Q: The target is a HEAT repeat domain-containing protein from Heteroscleromorpha: MCDETISEYIERTYDPSPLRRRRALKELCPCHVRQDIPQIWQRIFQMLGDESGIVRDQALHALGDGSPSHMEAEIVEAAERLYNDPHPDVKKKARRMMNSYRKTGKWNVL

The starting antibody Fv, numbered sequentially along each chain, is: VH: EVQLVESGGGLVQPGGSLRLSCAASGFTFGDYKMSWVRQAPGKGLEWVANIGLMSLLTYYLDSLKGRFTISRDNAKNSLYLQMNSLRAEDTAVYYCARADGSGRFGFDPWGQGTLVTVSS VL: DIQMTQSPSSLSASVGDRVTITCRASQGIGSWLAWYQQKPGKAPKLLLYAASTLQSGVPSRFSGSGSGTDFTLTISSLQPEDFATYYCQQSYRSPRTFGQGTKVEIK

This is the structural model for those sequences.
């Protein structure tokens, strides 16, 4: 249930704890992903560069789960950046997205 | 050891063309994005172009679109930059760089660069 | 395009000094920031990525901080080999723009 402002959901993603940032990202994605809200997508893209692999993993999951088609170039480039990520889960997800995109043109396969 | 070696720079007149090459070794070339970055004499760094995995996506500095073409040959571990309609402001050292390499951000490693001089 | 503004453009310092260089992005880039060191006649060298993560082989006297628009590179105790020009770079969106550079000189 999305009963707070977009700004309030985004603010939670700046927590110093990676576990809290991941939780904030989970709360952000289900509530707003379907609405194609630019500020939400911008924050998700920023969090693909998070210091913590568990946060990057969650951000990449959000992109693979239901992102809009007009963002194709940005999403594919983001997955390319993570293709060799040191975190094994991030690397595996990024490679799955890129392999699917190369073969079928679809990236939302996580 | 990961290495990038640029070649093909030189003196060329305005309106001319030049093809730069970058030979890569020490890593699985096809698994990485590659980039060209340039630096005019006495100036800062300027990103030129990126090419994605298996040549899926190319991106250029807007002012260079239509004049410069980035390409790669993964079988030869080589990156290329075709430069056409060269202008004096294209004078720079051109660096080949591996994008998002050892850490997912930025450029690492860089080649030592090759000088392109565009002069009448 | 995302403009990257470094401050200062140059500084003079002595061996042992603490040196701080700042970088400001014209819009939020999260932690998509790298720092490079470049010595005269040489290619740039990656120092830090993800704003604060030290590249392998880089001395621990280098550190980075920041997120969003404001970022800092700190050299805790300047060494003779640290006299160079330093660049920040955003990797959030193409074109992947660089700051104008900060030259660190011996006093």
């Amino acid at each position: 249930m999305c009963d707070e402002t977009i700004s309030e959901y985004i603010e939670r993603t700046y927590d110093p704890s990676p576990l809290r940032r991941r939780r904030a990202l989970k709360e952000l994605c289900p509530c707003h992903v379907r609405q194609d809200i630019p500020q939400i997508w911008q924050r998700i893209f920023q969090m693909l560069g998070d210091e913590s692999g568990i946060v990057r993993d969650q951000a990449l999951h959000a992109l693979g789960d239901g992102s809009p088609s007009h963002m194709e170039a940005e999403i594919v480039e983001a997955a390319e950046r993570l293709y060799n990520d040191p975190h094994p889960d991030v690397k595996k997800k990024a490679r799955r997205m890129m392999n699917s995109y190369r073969k079928t043109g679809k990236w939302n396969v996580l | 050891e990961v290495q990038l070696v640029e070649s093909g720079g030189g003196l060329v007149q305005p309106g001319g063309s030049l093809r730069l090459s970058c030979a890569a070794s020490g890593f699985t070339f096809g698994d990485y994005k590659m980039s060209w970055v340039r630096q005019a004499p006495g100036k800062g760094l300027e990103w030129v172009a990126n090419i994605g995995l298996m040549s899926l996506l190319t991106y250029y500095l807007d002012s260079l679109k239509g004049r410069f073409t980035i390409s790669r040959d993964n079988a030869k571990n080589s990156l290329y930059l075709q430069m056409n309609s060269l202008r004096a402001e294209d004078t720079a050292v051109y660096y080949c760089a591996r994008a998002d390499g050892s850490g997912r951000f930025g450029f690492d490693p860089w080649g030592q660069g090759t000088l392109v001089t565009v002069s009448s | 395009d995302i403009q990257m503004t470094q401050s200062p453009s140059s500084l003079s310092a002595s061996v042992g000094d603490r040196v701080t260089i700042t970088c400001r992005a014209s819009q939020g880039i999260g932690s998509w920031l790298a720092w490079y060191q470049q010595k005269p006649g040489k290619a740039p060298k990656l120092l830090l990525y993800a704003a604060s993560t030290l590249q392998s082989g880089v001395p621990s006297r280098f550190s980075g901080s920041g997120s969003g628009t404001d970022f800092t590179l700190t050299i805790s105790s300047l060494q003779p080999e640290d006299f160079a020009t330093y660049y920040c770079q955003q990797s959030y969106r193409s074109p992947r723009t660089f700051g104008q550079g900060t030259k660190v000189e011996i006093k």

A: Every structure and every gain, loss or tie here is computed rather than measured.

Q: Would the light-chain I29->V/S94->T variant be preferred over the starting design?

A: No, neither is predicted to bind better. The old side chains only graze target Q46 and E77, and their replacements make no lasting contact, so little seems at stake. The starting design remains the current lead.

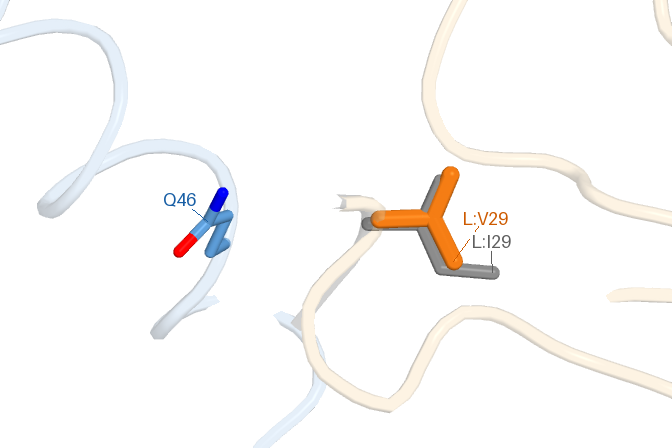
Light-chain I29->V near target Q46, with the old side chain gray, the new one orange and target residues blue. These views use one predicted model apiece and draw its polar contacts as dashes; some don't hold up in repeat predictions, and the text doesn't count them.

Q: Does heavy-chain G52->K/F105->T strengthen binding?

A: No, predicted binding gets much weaker, and the variant has no reliable pose. In the lead, heavy-chain G52 skims target E80 and heavy-chain F105 rests on target G49. Lysine may not fit, or threonine may cover too little.

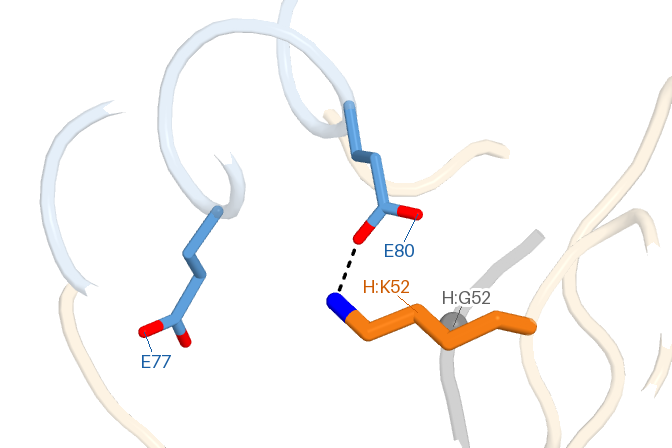
Heavy-chain G52->K with target E77 and E80.

Q: Up, down, or flat: binding after heavy-chain D31->N/Y59->L?

A: Flat, as modelled. Asparagine preserves the contact with target Y83 and the backbone hydrogen bond to target N84, neither of which needs a charge. Leucine largely gives up the tyrosine's contact with target E77. The lead stands.

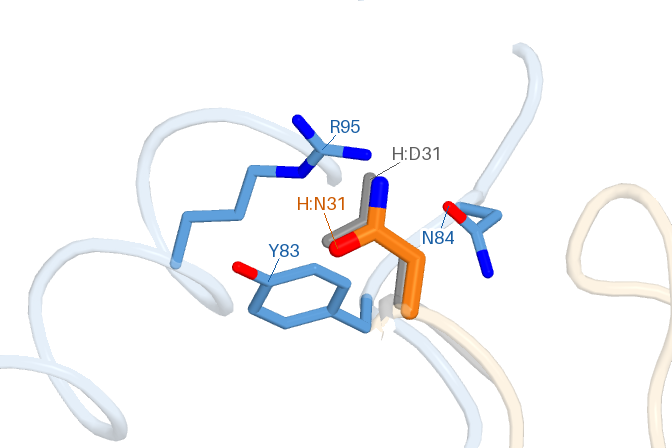
Heavy-chain D31->N with target Y83, N84 and R95.

Q: Give me a call on heavy-chain G52->H/light-chain W32->S: keep, cut, or indifferent?

A: Cut; predicted binding worsens sharply, with no dependable pose. Light-chain W32 lies against target Q46, L48, G49 and R81 and hydrogen-bonds to the target backbone at F45 and Q46. Serine is too small to cover that patch, but crowding at heavy-chain 52 could also be responsible.

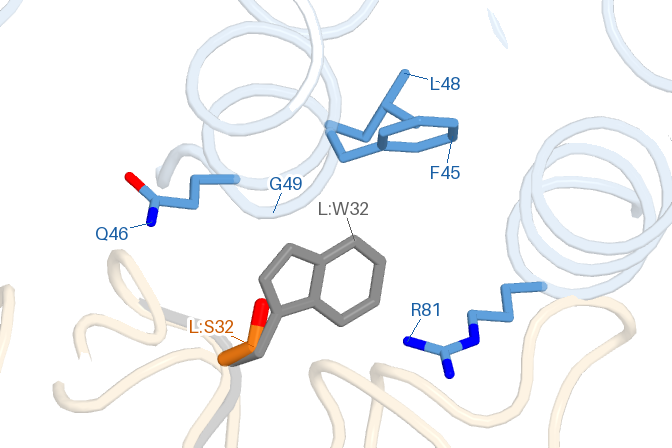
Light-chain W32->S, overlaid on the lead's pose, with target F45, Q46, L48, G49 and R81.

Q: Is it true that light-chain Y92->F would leave binding unaffected?

A: No, binding is predicted to rise, and this becomes the current lead. Losing the hydroxyl removes a hydrogen bond to the backbone of target Q42, but the ring now nestles against that residue as well as target F45 and Q46. The backbone hydrogen bond to target R81 survives. The site appears to value the ring more than its polar tip.

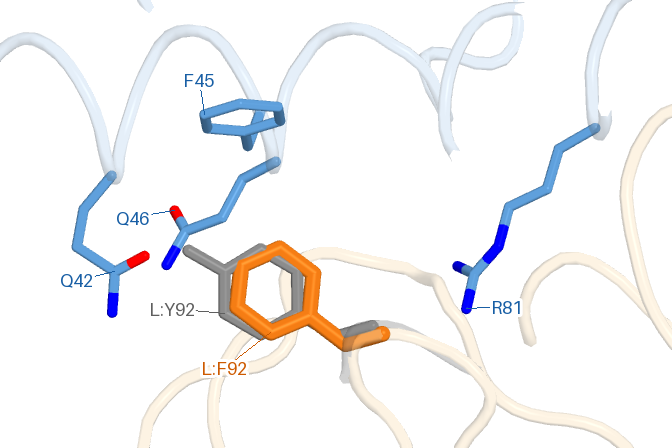
Light-chain Y92->F with target Q42, F45, Q46 and R81.

Q: Would light-chain W32->Y/F92->L be preferred over the current lead?

A: No, the lead is predicted to bind far better, and the variant cannot be placed with confidence. Both aromatics around target F45 and Q46 shrink at once, which may loosen that patch.

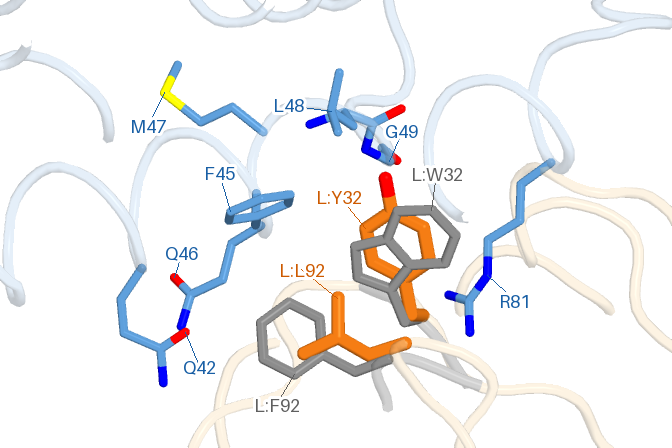
Light-chain W32->Y/F92->L, overlaid on the lead's pose, with target Q42, F45, Q46, G49 and R81.

Q: Does heavy-chain D31->V/Y59->K strengthen binding?

A: No, computed binding stays about the same, so the lead stays too. Valine gives up the aspartate's salt bridge to target R95 but retains the contacts with target Y83 and N84. Lysine, unlike tyrosine, hardly reaches target E77, despite their opposite charges. Both positions seem tolerant.

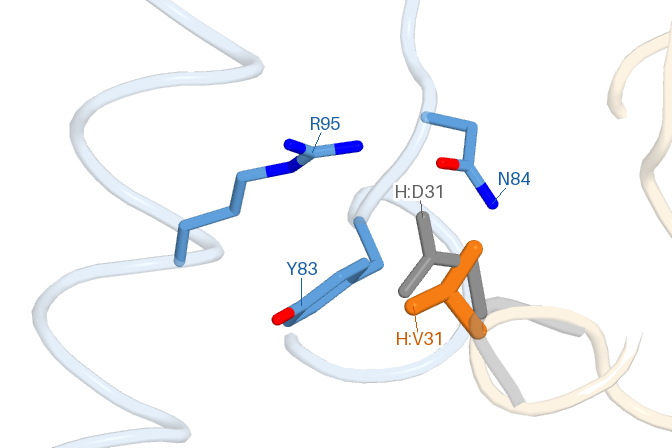
Heavy-chain D31->V with target Y83, N84 and R95.

Q: Up, down, or flat after light-chain F92->Q?

A: Far down, in the prediction. Glutamine still meets target Q46 and keeps the backbone bond to target R81, but lets go of target Q42 and F45. Heavy-chain D31 also loses its salt bridge. A flexible polar side chain apparently cannot replace the ring.

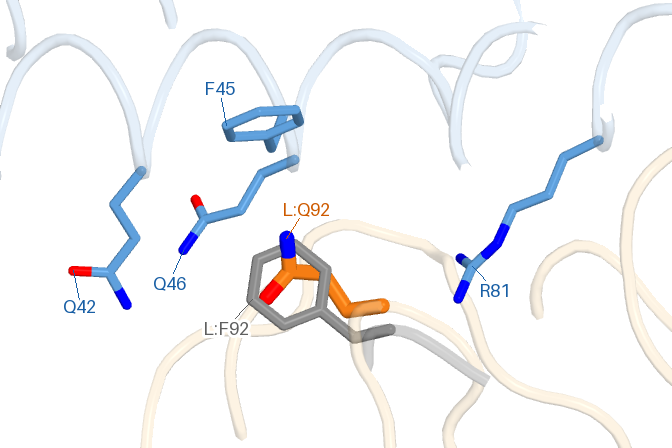
Light-chain F92->Q with target Q42, F45, Q46 and R81.

Q: Keep, cut, or indifferent on heavy-chain R104->Q/light-chain G30->F?

A: Cut; modelled binding is much worse. The arginine lies along target R56 despite their like charges, whereas glutamine finds no stable partner. The new phenylalanine leans on target Q46, but light-chain G28 and W32 lose their hydrogen bonds to that residue. Either edit could carry the cost.

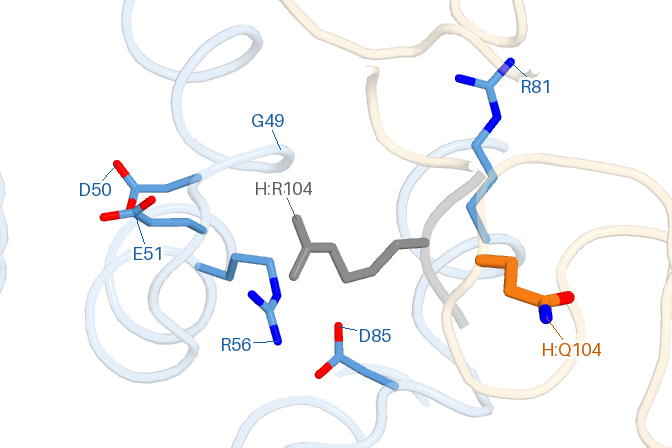
Heavy-chain R104->Q with target G49, D50, R56 and D85.

Q: Would heavy-chain M54->L/light-chain R96->D leave binding unaffected?

A: No, predicted binding rises, and both edits enter the current lead. Methionine touches target R102; leucine adds target Y83 and M98 and a backbone hydrogen bond to target E80, which heavy-chain S55 now bonds to as well. Aspartate only brushes target R81, but removes a positive charge beside it. Better packing and less repulsion may both help, though light-chain F92 loses its bond to target R81.

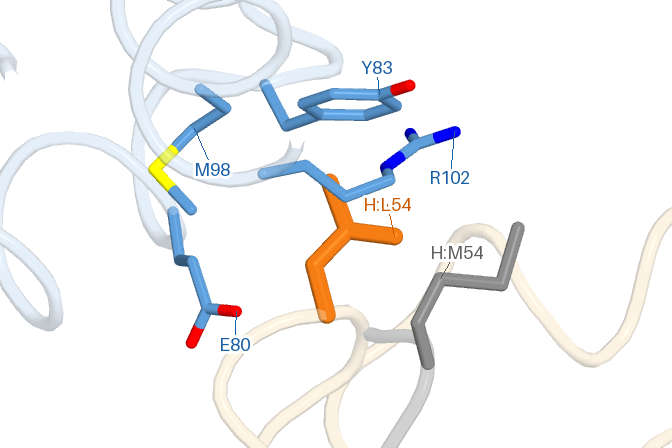
Heavy-chain M54->L with target E80, Y83, M98 and R102.

Q: Would heavy-chain K33->W be preferred over the current lead?

A: No, the lead is predicted to bind far better, and no credible pose emerges. The lysine forms a salt bridge with target E77, near target R81. Tryptophan removes that pairing and is probably too bulky for this charged spot.

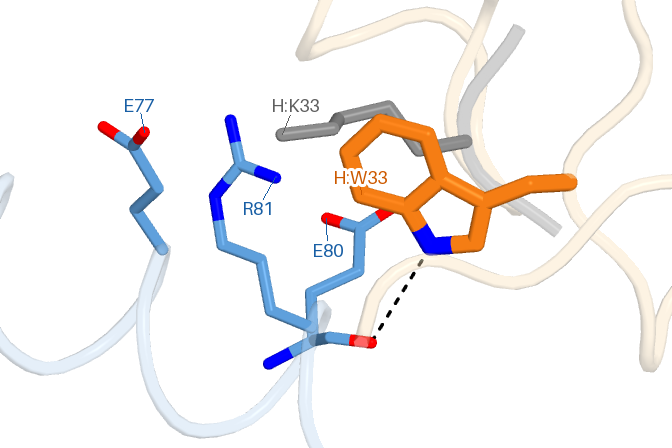
Heavy-chain K33->W with target E77, E80 and R81.

Q: Does heavy-chain G101->L/R104->Y strengthen binding?

A: No, predicted binding falls steeply, leaving the pose uncertain. The glycine has no regular contact, while the arginine hydrogen-bonds to the target backbone at G49 and D50 and rests against target R56 and P86. Tyrosine is unlikely to reproduce those bonds, and leucine may crowd the loop.

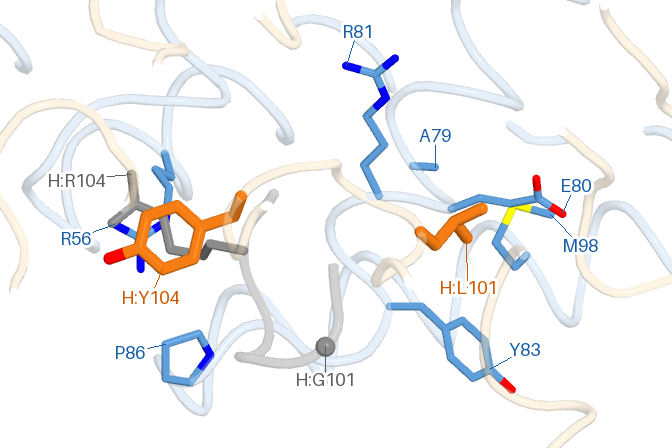
Heavy-chain G101->L/R104->Y, overlaid on the lead's pose, with target R56, E80, R81, Y83 and P86.

Q: Up, down, or flat after heavy-chain L53->I/light-chain W32->I?

A: Up, by prediction, and the pair joins the current lead. Heavy-chain I53 keeps the leucine's contacts with target E80 and Y83 and adds a backbone hydrogen bond to the former. Heavy-chain L54, S55 and F105 gain contacts with target N99, Y101 and R81, respectively. Yet light-chain I32 retains only target Q46 and G49, without the tryptophan's hydrogen bonds, and heavy-chain K33 loses its salt bridge. The contacts do not clearly explain the net gain, and neither edit can be credited alone.

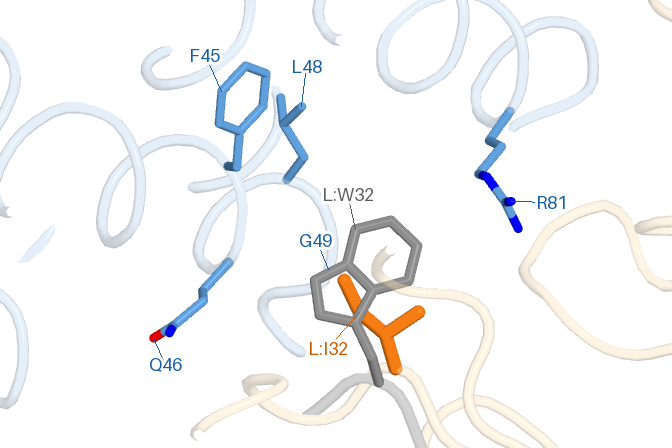
Light-chain W32->I with target F45, Q46, L48, G49 and R81.

Q: Keep, cut, or indifferent on heavy-chain G101->L alone?

A: Cut; computed binding worsens greatly. Leucine reaches target E80 and Y83, which glycine does not, but the binder shifts, and heavy-chain D31 and Y32 lose their hold on the target's Y83 and N84 loop. Glycine probably leaves room that the original pose needs.

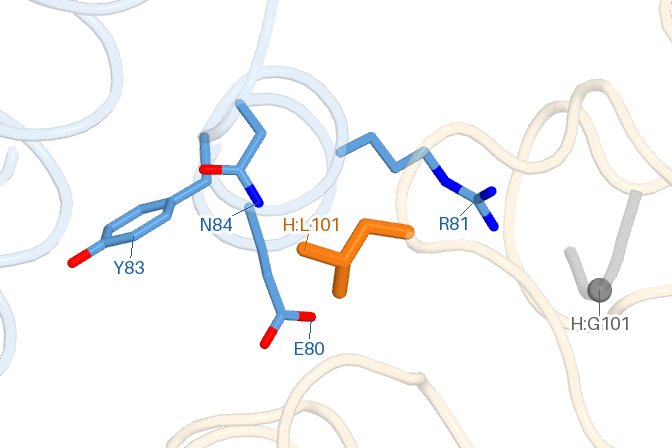
Heavy-chain G101->L with target E80, R81, Y83 and N84, the old binder overlaid on the new pose.

Q: Is binding unaffected by light-chain G30->D/D96->W?

A: No, it is predicted to drop a long way, with no trustworthy pose. In the lead, light-chain D96 now forms a salt bridge with target R81, which tryptophan cannot make. The other edit puts a charge where glycine just skirts target Q46, so the blame may be shared.

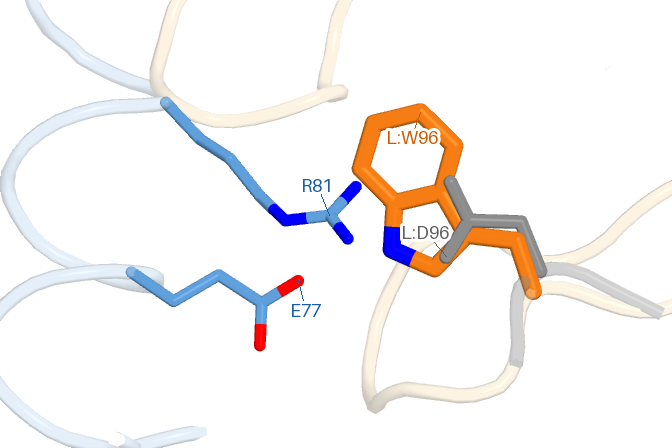
Light-chain D96->W, overlaid on the lead's pose, with target E77 and R81.

Q: Which design comes out best overall?

A: The one carrying heavy-chain L53->I/M54->L and light-chain W32->I/Y92->F/R96->D. It is predicted to bind far better than the start, with a confidently modelled interface: VH: EVQLVESGGGLVQPGGSLRLSCAASGFTFGDYKMSWVRQAPGKGLEWVANIGILSLLTYYLDSLKGRFTISRDNAKNSLYLQMNSLRAEDTAVYYCARADGSGRFGFDPWGQGTLVTVSS VL: DIQMTQSPSSLSASVGDRVTITCRASQGIGSILAWYQQKPGKAPKLLLYAASTLQSGVPSRFSGSGSGTDFTLTISSLQPEDFATYYCQQSFRSPDTFGQGTKVEIK

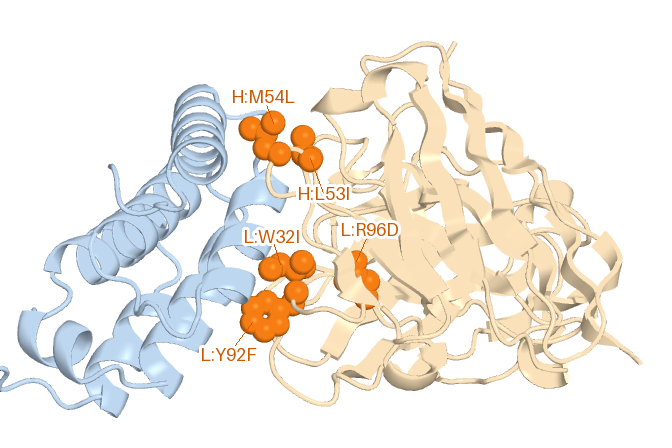
The final complex, target pale blue and binder pale orange, with side chains that differ from the start as orange spheres.

Q: What does this target want from a binder?

A: The predictions favor an aromatic ring at light-chain 92 against target F45 and Q46, with phenylalanine ahead of tyrosine. On evidence from paired edits, they favor branched hydrophobic residues at heavy-chain 53 and 54 around target Y83, isoleucine at light-chain 32 over target Q46 and G49, and aspartate at light-chain 96 facing target R81. Heavy-chain 53 to 55 supply hydrogen bonds to target E80, and heavy-chain R104, which bonds to the target backbone at G49 and D50, looks worth keeping. Heavy-chain 31 and 59 and light-chain 29 and 94 tolerate the changes tried.

They disfavor glutamine at light-chain 92, tryptophan at heavy-chain 33 and leucine at heavy-chain 101. Variants replacing glycine at heavy-chain 52 or light-chain 30 also fare badly, though always alongside another edit, so those positions are probably best left small.